Mutating a nanobody against an archaeal HicB-like antitoxin

A phenylalanine lies on a strand of the target, the HicB-like antitoxin domain-containing protein of an archaeal toxin-antitoxin system. The site around it includes aspartates and a helical face bearing histidine, leucine and tyrosine side chains. The binder is a 124-residue nanobody. All structures and binding effects here are model predictions, and experiments might show something different.

Target sequence: MNIEMENQLSCNVSIITEKIDDKLVYLARCEELGISDFGDTIEEALKHLKTSLNLLIKYDSSKAEPLKKMQPLFTTRLFL

Starting nanobody: QVQLVESGGGLVQAGGSLRLSCAASERIFRLGAMGWFRQAPGKEREFVAAIHRSLDITDYADSVKGRFTISRDNNKNTISLQMNSLKPEDTAVYYCAAGPPSENLRKAEEYDHWGQGTQVTVSS

Predicted complex (target, then binder):
Amino acid sequence: MNIEMENQLSCNVSIITEKIDDKLVYLARCEELGISDFGDTIEEALKHLKTSLNLLIKYDSSKAEPLKKMQPLFTTRLFL
Amino acid sequence: QVQLVESGGGLVQAGGSLRLSCAASERIFRLGAMGWFRQAPGKEREFVAAIHRSLDITDYADSVKGRFTISRDNNKNTISLQMNSLKPEDTAVYYCAAGPPSENLRKAEEYDHWGQGTQVTVSS
């Protein structure tokens, strides 16, 4: 459905692994706001991140503004 | 598996101060939300204060605003509750709680892990 793209909130998410208490966990970060959350799976990390972002926007609605732009993020690795 | 462990309770005169602490394992500490609830004799458990792990978002019950301050120490995996200007009405068992991120930090049912509680008694 394309009719709501300009009003739909979204963010670019990077996901990395970390080791906490000898277990691998996934860290999901919203690049636009620098907010991160963890989960035992990628899906759980994204769910937790989404919940935290919704809480933040509820608390401070101005945080939604960077999330209204659908600006893509491109990443690569540069070998030195 | 390490549980939540509260400390710092005790007896204090009205107008006094106490500082409660709650220690957690790193995994529990990173769940996203931690907070304090309390239960006085004959009353239901009530929300006191909560803090989000990564956001600068705190919430306080109206009855404690301006008197209580919740804080985190990421190096020690603890949260603390500084309680100033204590009143006899603050007398209760205080429980530390932790859970995943929630859009309502005040809801006890959103917290999966609970400490055993620490008694705070405020005499007049």

Numbering runs sequentially along each chain, not by an antibody scheme. At the start, the nanobody's CDR1 loop meets target Ile20, Asp21, Phe38 and Asp40. CDR2 spans target Ile35 to Phe38 and the helical Ser52, Leu55, Leu56 and Tyr59, while CDR3 rests against target His48 and Thr51. Every mutation is in the nanobody, and each candidate is compared with the working design, the best so far.

The first candidate, Arg30Tyr in CDR1, leaves predicted affinity about the same. The arginine forms a salt bridge with target Glu18 and packs on Ile20 and Phe38. Tyrosine gives up the bridge and lies against target Val25 and Phe38, while binder Phe29 takes up contact with Ile20 and Phe38. New packing may offset lost charge pairing. The starting sequence remains the working design.

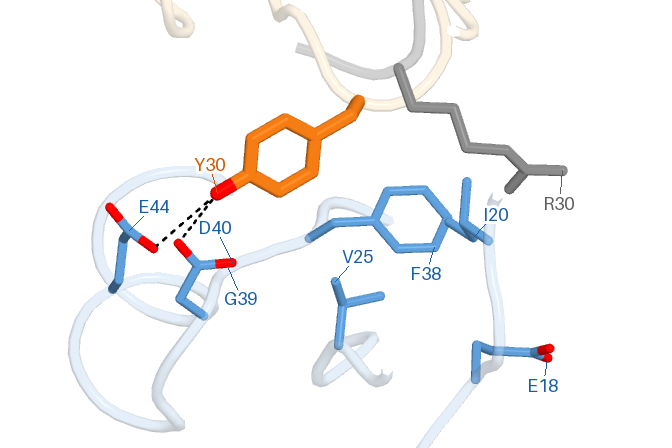
Arg30Tyr near target Glu18, Ile20, Val25 and Phe38, with the old side chain gray, the new one orange and target residues blue. Each close-up shows one of several predicted models, with close polar atoms joined by dashes; the discussion ignores those that don't recur across predictions.

Combining Arg30Gln, Pro101Glu and Leu105Glu is predicted to diminish binding. The model cannot place this candidate reliably, so its contacts are unknown. It removes Arg30 and puts acids into CDR3, where Pro101 lies against target His48 and Thr51 and Leu105 grazes target Leu55. Charge may suit those spots poorly, but no single mutation can be blamed.

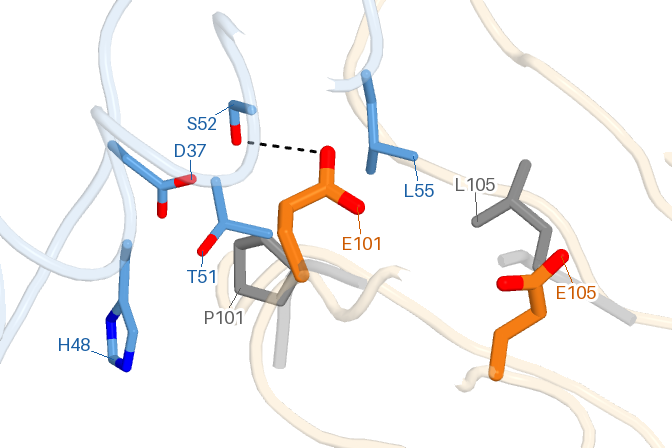
Pro101Glu and Leu105Glu with target His48, Thr51, Ser52 and Leu55.

With Arg53Tyr and Pro101His, predicted affinity hardly moves. In CDR2, Arg53 hydrogen-bonds to the backbone of target Ser36, pairs with Asp37 and packs on Phe38, whereas tyrosine finds no lasting partner. His101 only brushes target Thr51. Binder Leu31 now reaches target Phe38 and binder Asp59 bonds to target Tyr59, perhaps compensating. Neither mutation is kept.

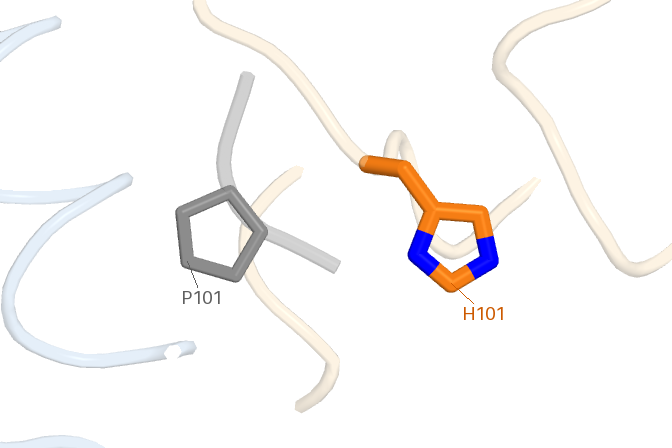
Pro101His, with the old binder laid onto the new pose and no target residue close enough to draw.

Arg27Lys, Pro100Ser and Pro101Tyr together are also predicted to leave binding essentially unchanged. In CDR1, Arg27 makes a backbone hydrogen bond to target Asp21 and a salt bridge to Asp40; lysine pairs with Asp21 instead. Ser100 loses the proline's contact with target His48, but Tyr101 packs there. A positive charge thus still meets an acid, and a ring still meets the histidine. The working design stands.

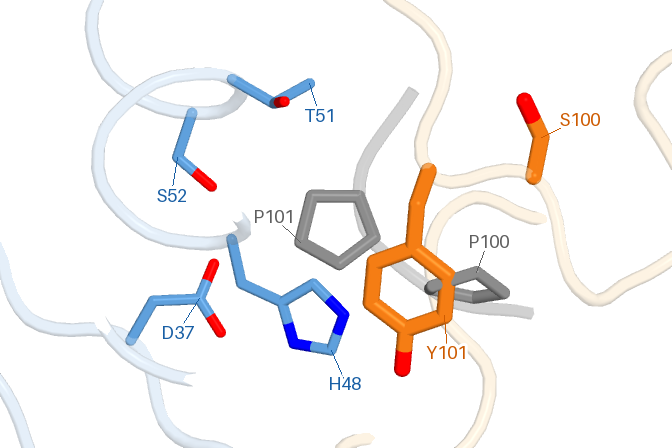
Pro101Tyr and Pro100Ser with target His48, Thr51 and Ser52.

Ile57Leu with Leu105Arg makes little difference to predicted affinity. Binder Ile57, in CDR2, lies against target Leu55 and Tyr59, and leucine retains only Tyr59. Arg105 replaces a glancing contact with a hydrogen bond to that tyrosine. The exchange appears roughly even and is not adopted.

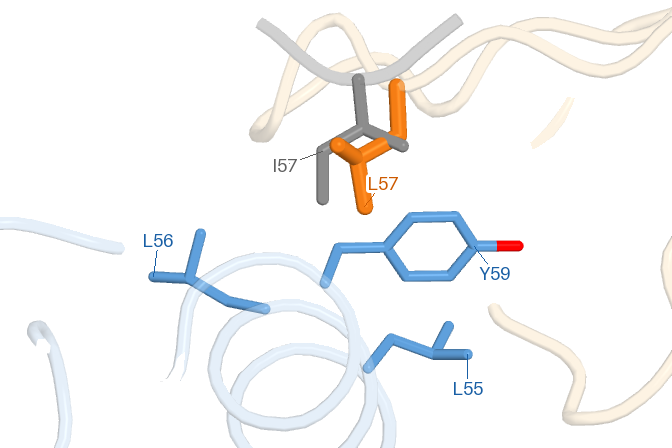
Ile57Leu beside target Leu55, Leu56 and Tyr59.

Glu26Met, in CDR1, has no appreciable effect on predicted binding. The glutamate packs on target Ile20 but sits near the like charge of Asp21, and methionine makes no consistent contact. Losing a useful contact and a repulsion together may cancel out. Glu26 stays.

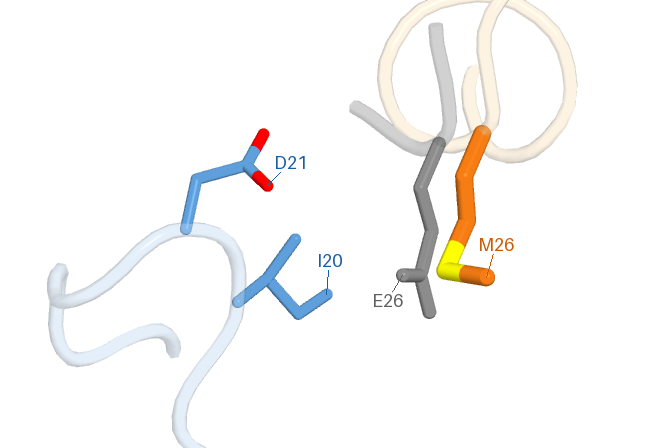
Glu26Met near target Ile20 and Asp21.

The pair Leu55Val and Ser102Ala is predicted to boost binding greatly. Valine touches the same target residues as leucine, Ile35, Ser52 and Leu56, and Ala102, like the serine, only skims target Thr51 and Leu55. The gains appear nearby: binder Ser54 now hydrogen-bonds to target Asp37 and Ser52, and binder His52 packs on target Ser52. A shorter hydrophobic side chain may let CDR2 settle closer, although the two mutations are not tested separately. Both enter the working design.

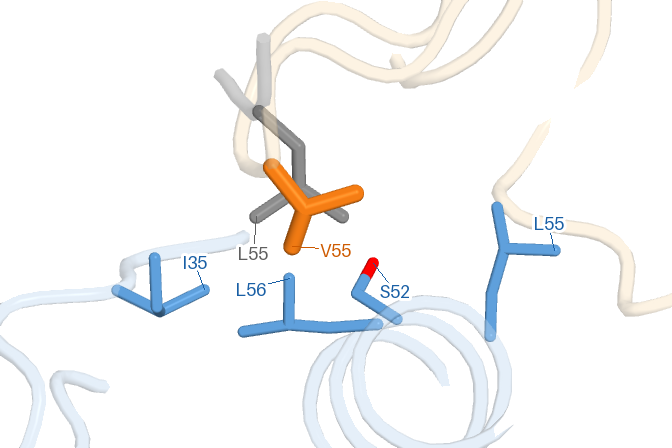
Leu55Val among target Ile35, Ser52, Leu55 and Leu56.

Predicted affinity decreases sharply with Leu31Ile, Asp59Pro and Pro101Ala, and no dependable pose emerges. In the working design, binder Leu31 packs on target Phe38, Asp59 bonds to target Tyr59, and Pro101 meets target His48, Thr51 and Ser52. All three loops are altered, and adding or removing proline can change backbone shape, so the cause is unresolved. The candidate is set aside.

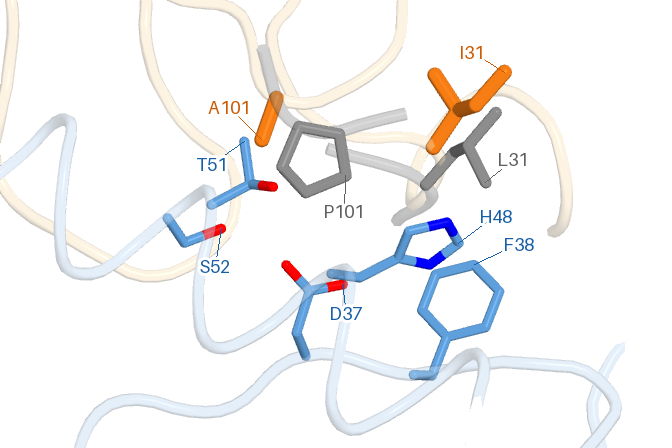
Pro101Ala and Leu31Ile with target Phe38, His48, Thr51 and Ser52.

Arg30His, His52Asn and Asp59Val are together predicted to boost binding. His30 gives up the salt bridge to target Glu18 and packs on Phe38. Asn52 preserves the histidine's hydrogen bond to target Ser52 and its contact with target Leu55. Val59 packs on target Tyr59 in place of a hydrogen bond, and binder Ile57 gains contact with target Leu55 and Leu56. Fuller nonpolar coverage of the helix is a plausible reason, though the credit belongs to the group. All three are carried forward.

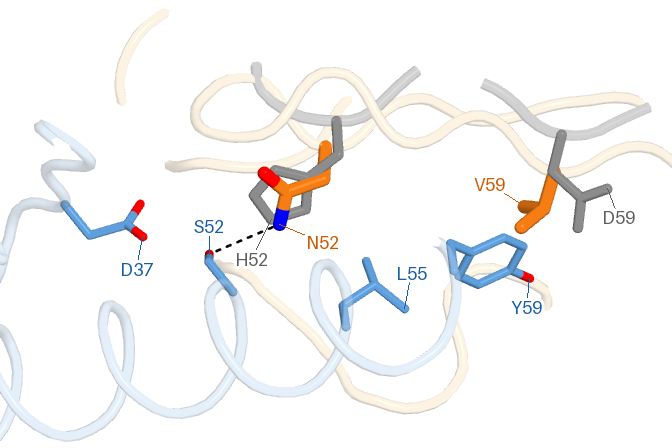
His52Asn and Asp59Val with target Ser52, Leu55 and Tyr59.

Pro101Ile alone is predicted to diminish binding severely. The proline rests on target His48 and Thr51, while the isoleucine version yields no trustworthy pose. Hydrophobicity is evidently not enough here. Since histidine and tyrosine were tolerated in earlier combinations, a ring may fit this spot better than a branched chain. Pro101 is retained.

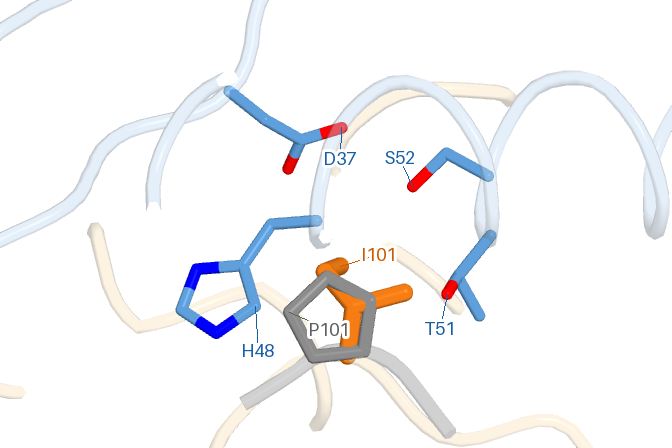
Pro101Ile near target His48, Thr51 and Ser52.

Glu26Arg, Ile57Leu and Pro100Asp bring a large decrease in predicted affinity. Arg26 only grazes target Ile20 and Asp21, Leu57 loses the isoleucine's contact with target Leu56, and Asp100 still touches target His48. These modest changes do not explain so large a fall, particularly as Ile57Leu appeared earlier in a neutral candidate. None is kept.

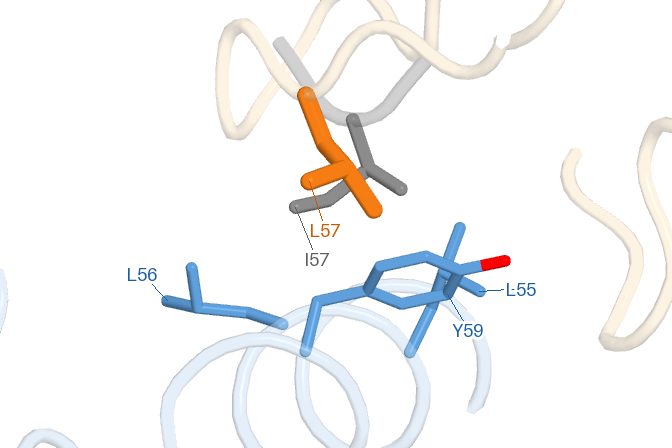
Ile57Leu against target Leu55, Leu56 and Tyr59.

Arg53Pro, Ser54Asn and Val55Gln are predicted to diminish binding drastically, and the model finds no convincing complex. The original residues lie along target Ile35 to Phe38, with Ser54 bonding to Asp37 and Ser52. Proline could distort the loop, asparagine could disrupt those bonds, and glutamine brings a polar group to the hydrophobic target Ile35 and Leu56. Any of these might contribute, and the working design is unchanged.

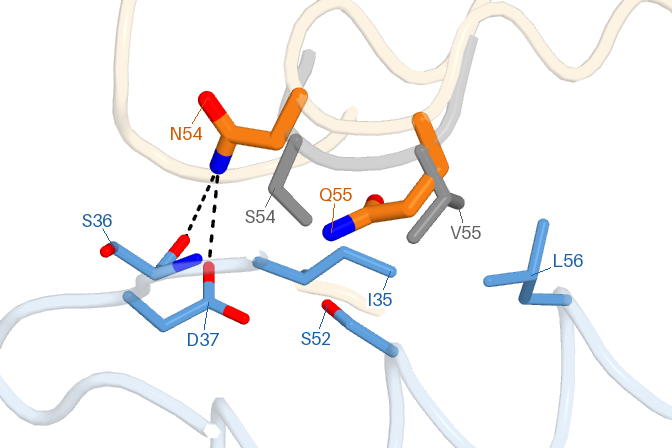
Val55Gln and Ser54Asn with target Ile35, Asp37, Ser52 and Leu56.

When Pro101Ala is tried by itself, predicted affinity decreases steeply. Alanine still touches target His48 and Thr51, so the local contacts do not account for the loss. In CDR2, Arg53 loses its bond to the backbone of target Ser36, and Ser54 switches from target Ser52 to that backbone. The proline ring may help set how the nanobody sits, and this mutation could have sufficed to spoil the earlier triple containing it. It is dropped.

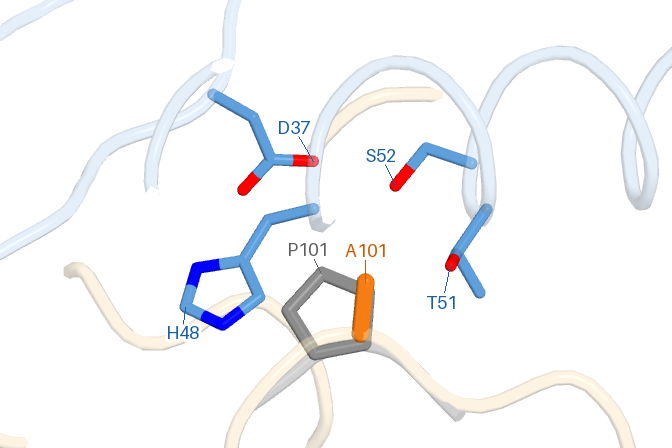
Pro101Ala near target His48, Thr51 and Ser52.

Arg27Phe with Ile57Val is predicted to diminish binding. Phenylalanine keeps the backbone bond to target Asp21 and the packing on Ile20 and Lys23, but cannot form the salt bridge to Asp40. The shorter Val57 no longer reaches target Leu56. Either loss could matter, and both original residues stay.

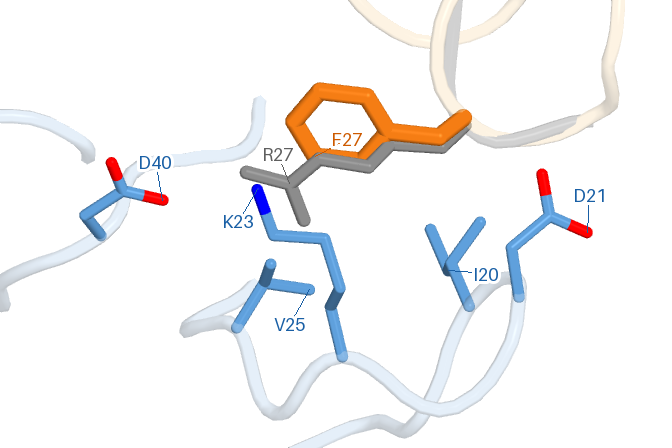
Arg27Phe with target Ile20, Asp21, Lys23 and Asp40.

With Arg27Gln alone, predicted affinity decreases. Glutamine touches only target Lys23, giving up the interactions with Ile20, Asp21 and Asp40. Given that lysine was tolerated, a positive charge near these aspartates seems worth more than the repulsion it meets from Lys23. Arg27 remains.

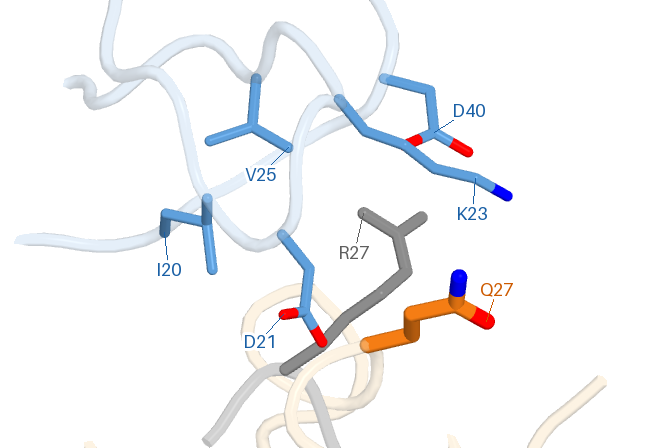
Arg27Gln with target Ile20, Asp21, Lys23 and Asp40.

The single mutation Arg53Leu is predicted to boost binding. The arginine's interactions with target Ser36, Asp37 and Phe38 disappear, and leucine has no persistent target contact. Binder Ser54 takes over the bond to the Ser36 backbone while releasing target Ser52. The contacts do not readily explain the gain, but this result and the neutral tyrosine candidate suggest that the salt bridge is dispensable. Leu53 joins the working design.

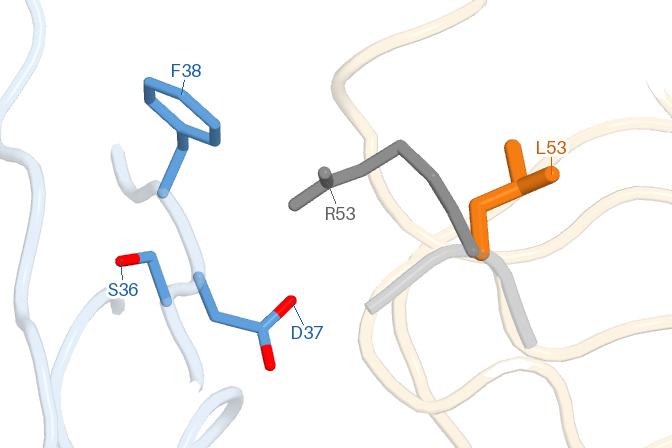
Arg53Leu beside target Ser36, Asp37 and Phe38.

Arg27Glu, Ile57Trp and Glu103Tyr lead to a steep decrease in predicted affinity, with no reliable pose. Glu27 reverses the charge facing target Asp21 and Asp40, and tryptophan may be too bulky where isoleucine fits against target Leu55, Leu56 and Tyr59. Glu103, in CDR3, only skims the target beforehand. The individual effects cannot be separated, and the candidate is discarded.

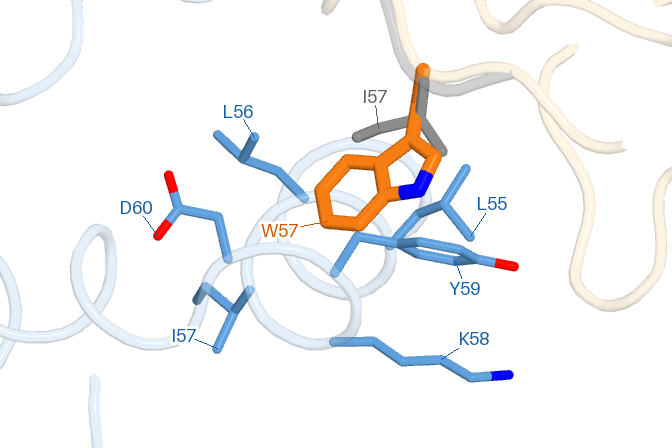
Ile57Trp near target Leu55, Leu56 and Tyr59, with the variant laid onto the earlier design's pose.

The best design overall carries Arg30His, His52Asn, Arg53Leu, Leu55Val, Asp59Val and Ser102Ala. Its interface is modelled with confidence, and its predicted affinity is far higher than that of the starting nanobody.

Final nanobody: QVQLVESGGGLVQAGGSLRLSCAASERIFHLGAMGWFRQAPGKEREFVAAINLSVDITVYADSVKGRFTISRDNNKNTISLQMNSLKPEDTAVYYCAAGPPAENLRKAEEYDHWGQGTQVTVSS

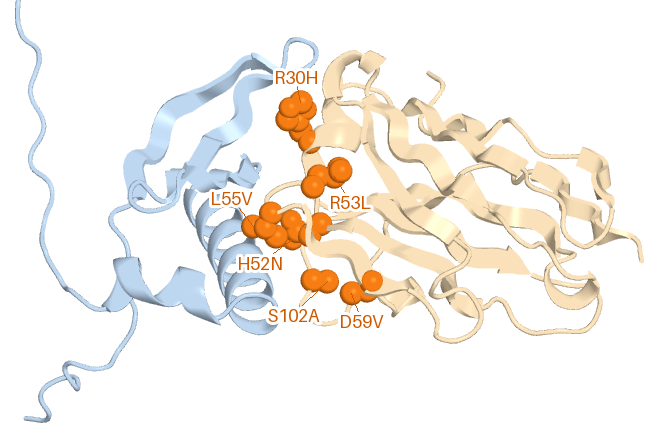
The whole final complex, with the target pale blue, the binder pale orange and side chains that differ from the start as orange spheres.

For this target, the predictions favor compact hydrophobic side chains in CDR2: Val55 against target Ile35 and Leu56, and Ile57 against target Leu55, Leu56 and Tyr59. Small polar residues supply the hydrogen bonds, Asn52 to target Ser52, and Ser54 to target Asp37 and the Ser36 backbone. Leucine is preferred to arginine at binder position 53. In CDR1, the predictions favor a positive charge at position 27 for target Asp21 and Asp40, with His30 covering target Ile20 and Phe38. In CDR3, Pro100 and Pro101 rest on target His48, with Pro101 also meeting Thr51.

The clearest mutations to avoid, each predicted to diminish binding on its own, are alanine or isoleucine at binder position 101 and glutamine at 27. With less certainty, because they appear only in combinations, the predictions also disfavor an acid at 27, a polar residue at 55, a bulky one at 57, new prolines in CDR2 and added acids in CDR3.